Side-chain changes in a minibinder against bacterial polynucleotide kinase

The surface this binder covered on bacterial polynucleotide kinase was the exposed face of a helix, where alanine and histidines sat among charged residues, together with a mostly nonpolar loop beside it. The binder was a 70-residue miniprotein that laid its beta sheet across that face. Nothing here was measured: the structures and every shift in binding were predictions.

Target sequence: MGGWIGVDLDGTLAEYDGWKGEEHIGKPIPAMVERVQQWLAKGYEVRVFTARVSTRESDELAAVKHAIHEWTKRHIGTPLVSTCSKDYAMVELWDDRCVQVIPNTGQPVDPDRAGRHRVGPDFLG

Starting binder: MRVEVEEVVVDGKTFTVEAYYSRRSVEIFVLRDGKVVGYADNVKPEDVRRTIEEGFKSGKFIDLLKRLDQ

A model of the two together, with the target as the first chain:
């Protein structure tokens, strides 16, 4: 049974400096693109793991998925599957908005990043 | 993943059909004039041809195109 590596789009694979529409994806981040290309060359499956494909309107979802296929074809060299759901086969996730935990402990690998929030002060209360 | 692309003509209109094959399933996009007008997900590879034919026969892709053109 093969596994897949999940890679977030905005802020991880593509530059992000604000929402500019469902079909707009920023410039590729070279270090991450090169890393994905190396994984693909070794035979790993890579999927774009993104909230962009969580919409339920079918024509909007199709346009978003097509934009991601075109972006990954252009910048990585092959279209990648996109998803907003993980399953048993996801072996790791690369994301600028995650906190890695040490298994079975509840402890973050990097305590300085634990509990970090990216929303405004009023939202955090 | 592997991509197959073909052109289909229905009622004098040309559509581009793109099938993206992953390990276990296929995504199908139907385009007209650079816009996505049809989509099917989780299609089994053996069902790709039937899915495309049924989408055009039912008028599904043509109905979406009329909405975008209007």
């Amino acid at each position: 049974m093969g596994g897949w590596i999940g890679v977030d789009l905005d802020g991880t694979l593509a530059e992000y400096d604000g929402w500019k529409g469902e079909e707009h994806i920023g410039k590729p981040i070279p270090a991450m693109v090169e890393r994905v290309q190396q994984w693909l060359a070794k035979g790993y499956e890579v999927r774009v793991f993104t909230a962009r494909v969580s919409t339920r309107e079918s024509d909007e979802l199709a346009a978003v998925k097509h934009a991601i296929h075109e972006w990954t074809k252009r910048h990585i060299g092959t279209p990648l599957v996109s998803t907003c759901s993980k399953d048993y086969a996801m072996v790791e996730l690369w994301d600028d908005r995650c906190v890695q935990v040490i298994p079975n402990t509840g402890q973050p690998v990097d305590p300085d990043r634990a509990g970090r929030h990216r929303v405004g002060p009023d939202f955090l209360g | 993943m592997r991509v197959e692309v073909e052109e289909v003509v229905v009622d004098g209109k040309t559509f581009t059909v793109e099938a993206y094959y992953s390990r276990r399933s296929v995504e199908i996009f139907v385009l007209r004039d650079g816009k996505v007008v049809g989509y099917a997900d989780n299609v089994k590879p053996e069902d790709v041809r039937r899915t495309i034919e049924e989408g055009f026969k039912s008028g599904k892709f043509i109905d979406l195109l009329k909405r975008l053109d209007q």

Each step changed the best design so far, called the baseline, and was compared with it.

Step 1 changed M to V at position 1 and F to D at position 29. The binder's terminal methionine had rested against target H69, P79, L80 and V81, with a backbone hydrogen bond to T78. Its F29, on the third strand, had covered target A62, K65, H66 and H69. The variant underperformed badly in silico, and no reliable binding pose emerged. Putting a carboxylate where a ring had packed was probably costly, though the shorter valine may have contributed.

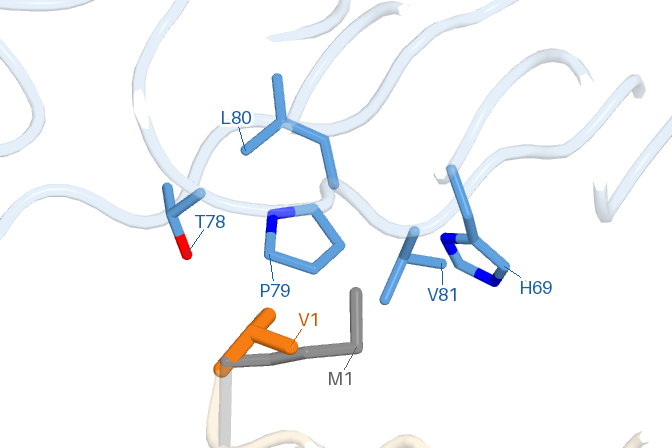
M to V at position 1, overlaid on the baseline pose near target H69 and T78 to V81, with the old side chain gray, the new one orange and target residues blue. Dashes in these pictures mark polar contacts in a single prediction; some don't hold up in repeat predictions, and the text doesn't count them.

Step 2 made two changes on the third strand, E to M at position 27 and L to S at position 31. The glutamate had formed a salt bridge with target K65 and a hydrogen bond to H69, while the leucine had touched target H66. This pair underperformed by a wide margin and could not be placed with confidence. Methionine cannot reproduce those polar interactions and serine offers little nonpolar surface, so either could have been responsible.

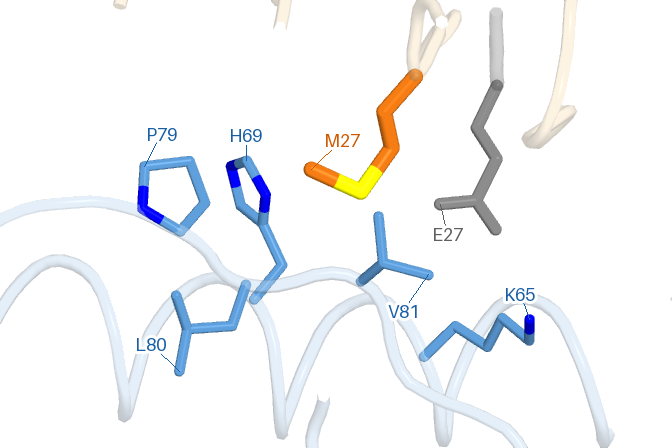
E to M at position 27, near target K65 and H69.

Step 3 combined V to G at position 3, Y to I at position 20 and F to Q at position 29. On successive strands, the valine had met target P79, the tyrosine H69 and P79, and the phenylalanine the helix face. In silico it underperformed severely, leaving no dependable pose. Removing two rings and a valine likely stripped much of the sheet's packing surface.

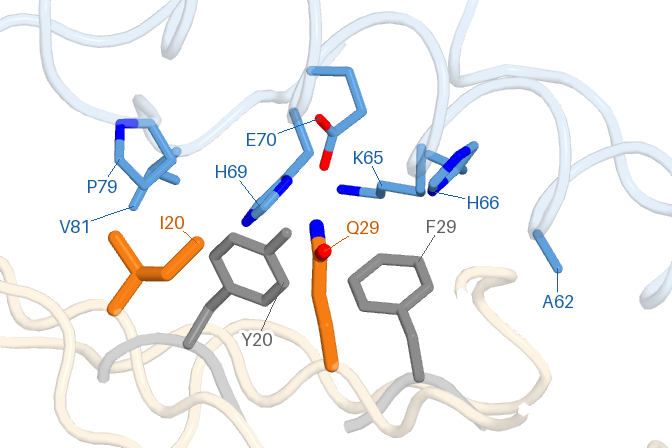
F to Q at position 29 and Y to I at position 20, with target H66, H69 and P79.

Step 4 changed R to E at position 24 and V to S at position 30. The arginine, in a loop, had sat close to the target's similarly charged R47, and the third-strand valine had made no lasting target contact. The variant outperformed the starting design in silico and became the baseline. Neither new residue held a steady contact, but binder L65 now leaned on target D59. Relief of charge repulsion was a plausible reason, although the two changes were never separated.

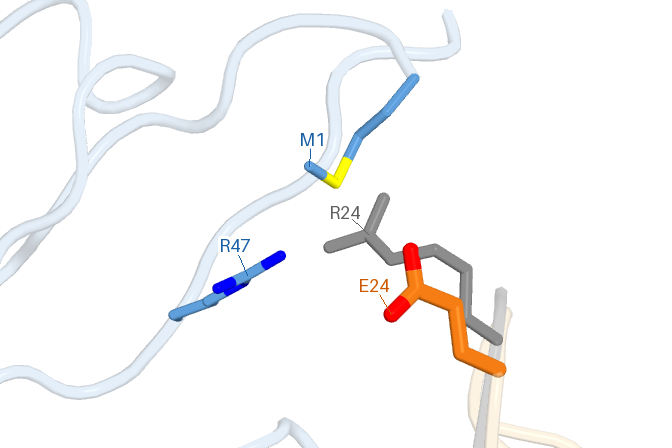
R to E at position 24, beside the target's M1 and R47.

Step 5 brought R to E at position 23, F to Y at position 29 and L to V at position 64. The loop arginine had paired with target E45, the phenylalanine had covered the helix face, and the leucine, on the binder's second helix, had touched target D59. The result heavily underperformed the baseline. Binder E23 now faced a like charge in target E45, and the tyrosine kept target A62, H66 and H69 but lost K65. Binder positions 64 and 65 both lost target D59, while binder Y20 gained a hydrogen bond to target E70. Repulsion and lost packing may have added up.

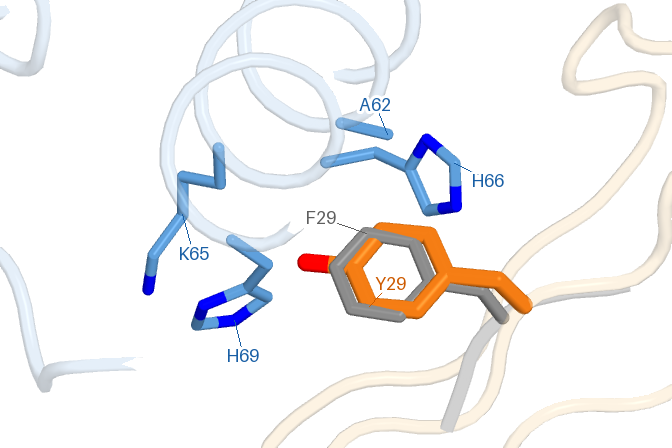
F to Y at position 29, against target A62, K65, H66 and H69.

Step 6 changed Y to V at position 20 and F to G at position 29, whose rings had both lain against target H69. It underperformed greatly in silico, with no trustworthy pose. Valine and glycine presumably could not fill the space the rings had occupied.

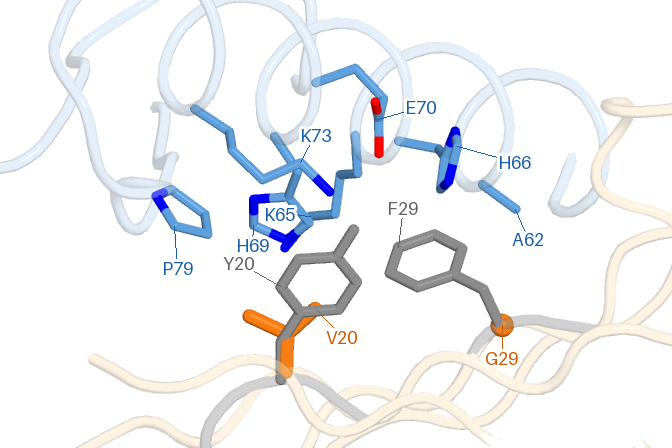
Y to V at position 20 and F to G at position 29, overlaid on the baseline pose near target H66, H69 and P79.

Step 7 introduced R to G at position 23, F to I at position 61 and I to S at position 62. Only the arginine had engaged the target steadily, through E45; the other two belonged to the second helix. The variant roughly matched the baseline and was not kept. The salt bridge disappeared, as did a backbone hydrogen bond between binder M1 and target P79, suggesting that neither was essential.

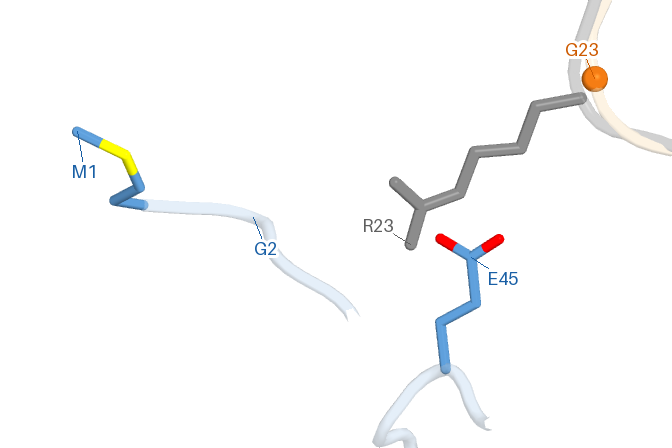
R to G at position 23, near the target's M1, G2 and E45.

Step 8 changed S to G at position 22, Y to R at position 39 and L to A at position 68. The fourth-strand tyrosine had rested on target A62 and K65, while the serine had grazed target V81 and the leucine E57 and S58. Performance in silico was about level, so the baseline stayed. The arginine still touched target A62 but lay near the positive K65. Binder E27 lost its salt bridge to that lysine, and binder M1 lost target H69. Arginine's long stem may have stood in for the ring.

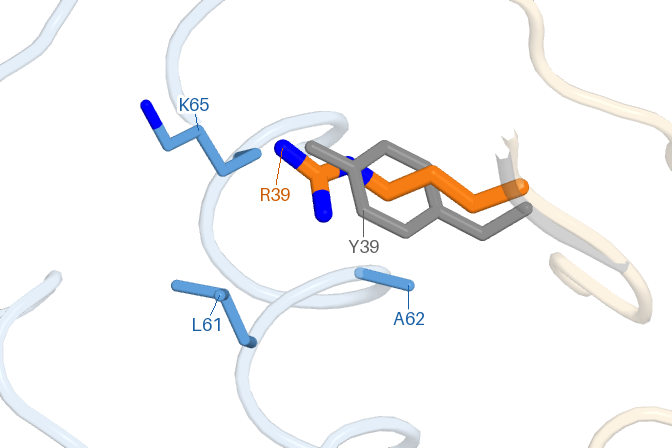
Y to R at position 39, with target L61, A62 and K65.

Step 9 combined E to Y at position 27, V to W at position 36 and L to K at position 64. The glutamate had engaged target K65 and H69, the fourth-strand valine A62 and H66, and the leucine D59. This set underperformed sharply and gave no convincing pose. Two bulky rings may have crowded the sheet away from the target helix.

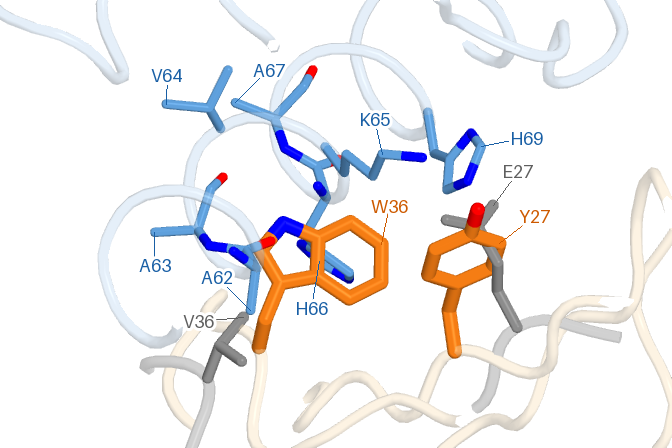
V to W at position 36 and E to Y at position 27, overlaid on the baseline pose near target A62, K65, H66 and H69.

Step 10 changed E to K at position 18, L to F at position 65 and L to M at position 68. The second-strand glutamate had hydrogen-bonded to target H66 while sitting near the acidic E70. The first leucine had contacted target D59, and the second had brushed E57 and S58. The variant underperformed in silico. Yet the lysine kept the hydrogen bond and formed a salt bridge with target E70, the phenylalanine retained D59, and binder Y20 reached target H66 and E70. Lost packing of binder V3 on target P79 and binder R23 on target E45 may have outweighed those gains.

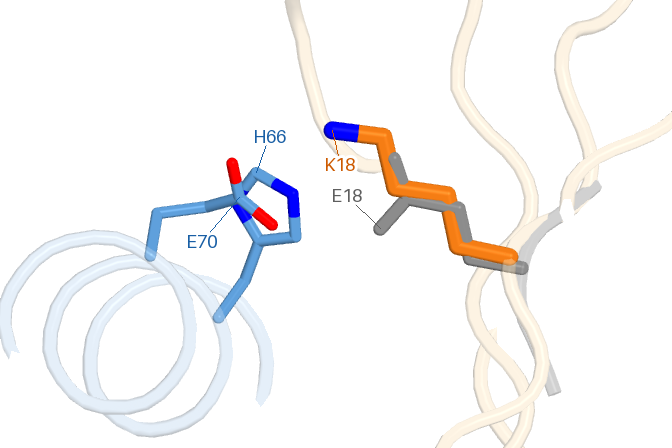
E to K at position 18, beside target H66 and E70.

Step 11 tried E to D at position 18, E to H at position 27 and L to M at position 31. Binder E18 and L31 had both contacted target H66, and binder E27 had held target K65 and H69. The design underperformed drastically, and its placement was uncertain. A shorter acid at one site and a lost charge at another could have disrupted the polar contacts with the helix.

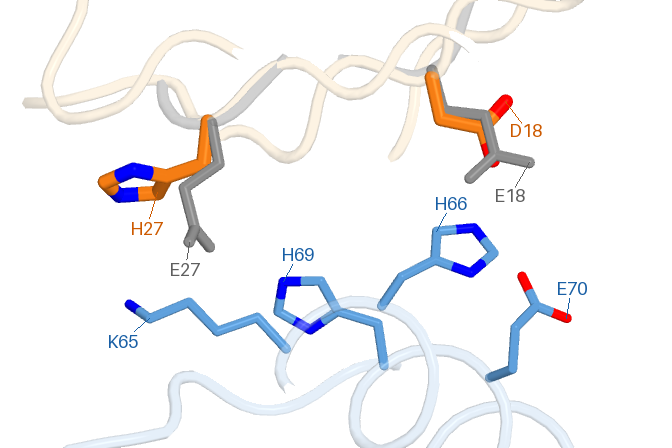
E to H at position 27 and E to D at position 18, overlaid on the baseline pose near target K65, H66, H69 and E70.

Step 12 changed V to W at position 3, R to S at position 23 and F to H at position 29. These had touched target P79, E45 and the helix face, respectively. In silico the variant underperformed by a long way, without a credible pose. Histidine may have been too polar for the helix face, or tryptophan too large beside the proline.

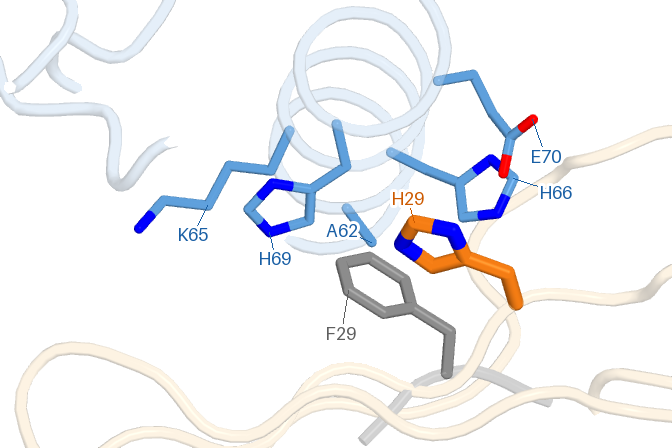
F to H at position 29, overlaid on the baseline pose near target A62, K65, H66 and H69.

Step 13 brought Y to Q at position 20, F to Q at position 29 and D to L at position 41. Both rings had leaned on target H69, whereas the loop aspartate had no steady partner on the target. The variant strongly underperformed, and no pose was reliable. Flexible, polar glutamines were probably poor substitutes for flat aromatic surfaces.

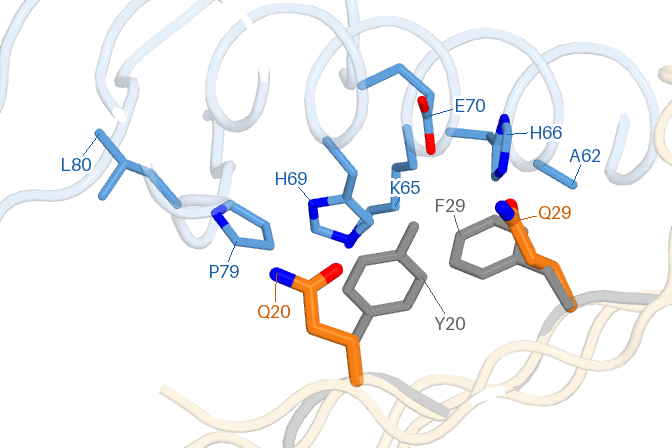
Y to Q at position 20 and F to Q at position 29, overlaid on the baseline pose near target H66, H69 and P79.

Step 14 changed E to F at position 18, which had hydrogen-bonded to target H66, and L to R at position 68, which had skimmed target E57 and S58. The pair underperformed in silico. The new ring lay against target H66, the arginine just reached E57, and binder Y20 gained hydrogen bonds to target H66 and E70. These contacts did not readily explain the decline.

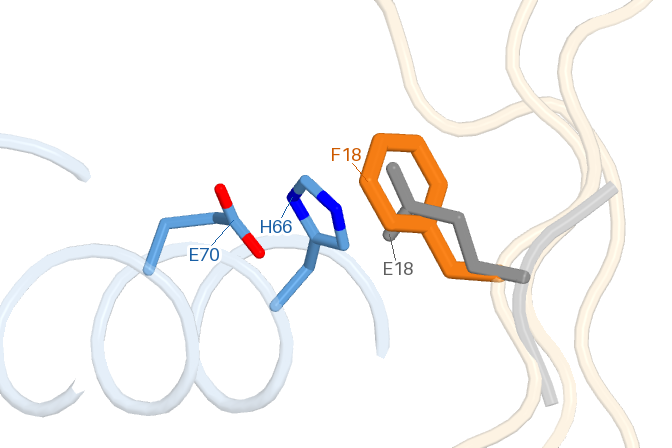
E to F at position 18, with target H66 and E70.

Step 15 combined V to R at position 36, Y to D at position 39 and L to M at position 68. The valine and tyrosine had shared target A62, and the leucine had made only glancing contact. It underperformed badly, yielding no dependable pose. Surrounding a nonpolar alanine with two charges was a likely cause.

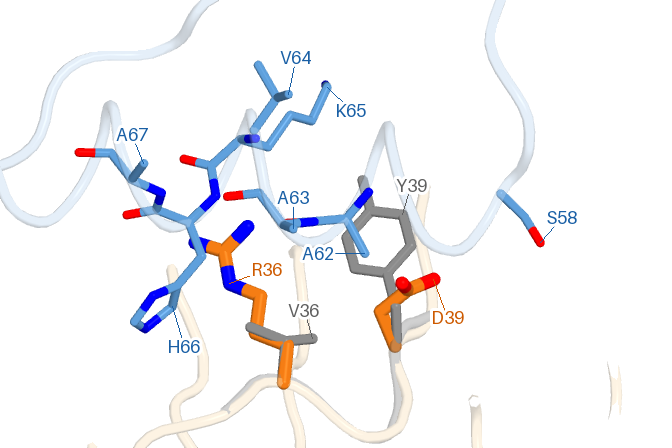
V to R at position 36 and Y to D at position 39, overlaid on the baseline pose near target A62, K65 and H66.

Step 16 changed D to E at position 41 and K to R at position 44, both loop residues, and G to E at position 59 in the second helix. None had touched the target consistently. The variant outperformed the baseline in silico, and all three changes were carried forward. Binder E41 just reached target L61 and K65, binder Y39 gained packing against target L61, and binder K60 formed a salt bridge with target D59. Meanwhile binder R23 and L64 lost their target contacts. The benefit may have been indirect, through a small shift in how the binder sat, and no single change could be credited.

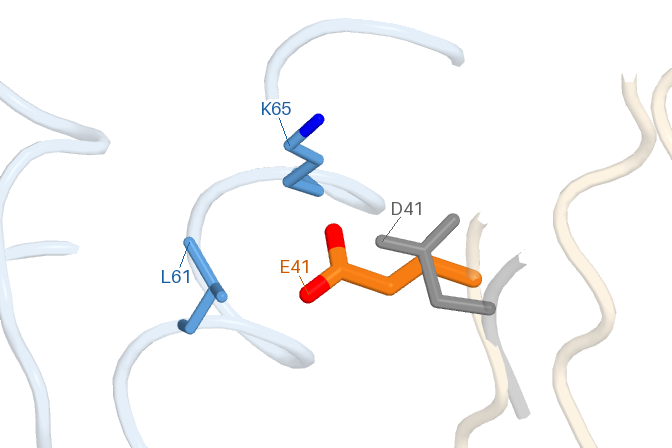
D to E at position 41, near target L61 and K65.

Step 17 introduced M to Y at position 1, R to H at position 23 and V to Y at position 36. The methionine had nestled against target H69 and the loop from T78 to V81, the arginine now lacked a steady partner, and the valine had touched target A62 and H66. The design underperformed severely and could not be placed reliably. Either tyrosine may have been too bulky for its site.

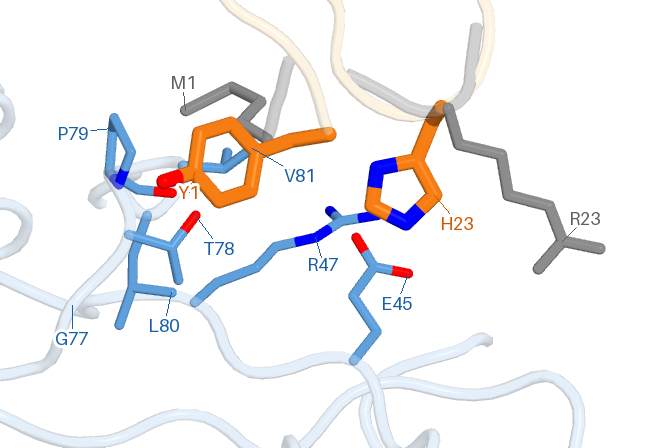
M to Y at position 1 and R to H at position 23, overlaid on the baseline pose near target E45, R47 and T78 to V81.

Step 18 changed S to G at position 25, D to E at position 33 and V to I at position 36. The first two lay in loops without steady target contact, and the valine had sat on target A62 and H66. In silico this combination outperformed the baseline and replaced it. Isoleucine kept the same partners, while binder L31 lost target H66. Binder E24 now rested against target R47, and binder R23 regained its salt bridge with target E45, though it also neared target R47. Slightly fuller packing or a glycine-relaxed turn could each have helped.

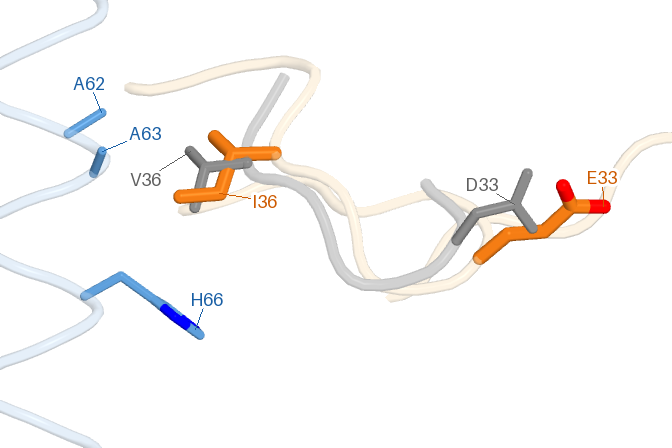
V to I at position 36 and D to E at position 33, with target A62, A63 and H66.

Step 19 changed E to M at position 18, S to G at position 22 and I to Y at position 36. The glutamate had hydrogen-bonded to target H66, the serine had grazed V81, and the isoleucine had covered A62 and H66. The variant underperformed by a large margin, with no convincing pose. An oversized ring at position 36 was again a suspect, alongside the loss of a polar partner for the histidine.

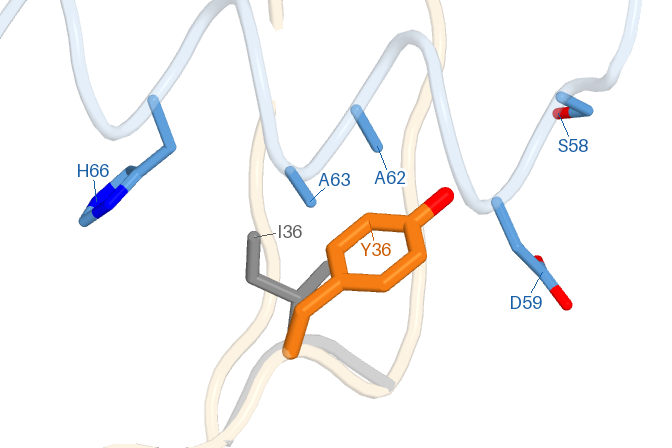
I to Y at position 36, overlaid on the baseline pose near target A62, A63 and H66.

The best design came from step 18 and carried the changes of steps 4, 16 and 18. It far outperformed the starting binder in silico, with a confidently predicted interface.

Final binder: MRVEVEEVVVDGKTFTVEAYYSREGVEIFSLREGKIVGYAENVRPEDVRRTIEEGFKSEKFIDLLKRLDQ

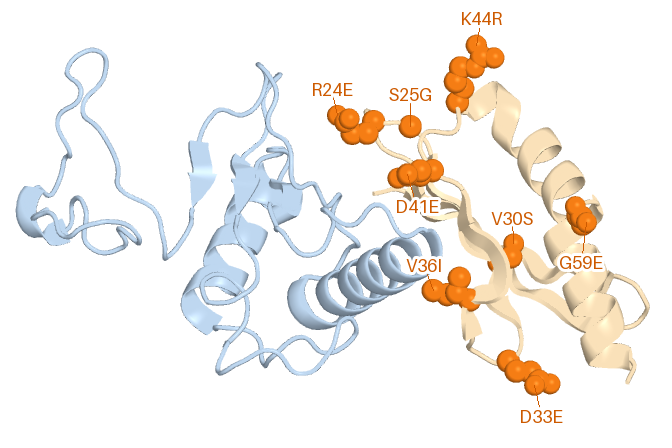
The whole final complex, with the target pale blue, the binder pale orange and side chains that differ from the start as orange spheres.

The predictions favored an aromatic center on the binder's sheet, with F29 over target A62, K65, H66 and H69, and binder Y20 spanning target H69 and P79. Around it they favored nonpolar binder residues: M1 and V3 against the target loop, a compact branched side chain such as isoleucine at position 36, and tyrosine at position 39, where arginine also appeared tolerable. Glutamates at binder positions 18 and 27 suited target H66, and K65 and H69, respectively. At the rim, the best model matched charges, pairing binder E24 with target R47 (despite the target's nearby D87) and binder K60 with target D59. The salt bridge from binder R23 to target E45 seemed dispensable.

The predictions disfavored every variant that replaced binder E18, Y20, E27 or F29, or put a large ring or arginine at position 36. Those changes always came with others, so the evidence lay in the repeated pattern. Overall, predicted binding improved when the center was preserved and the changes fell around its edges.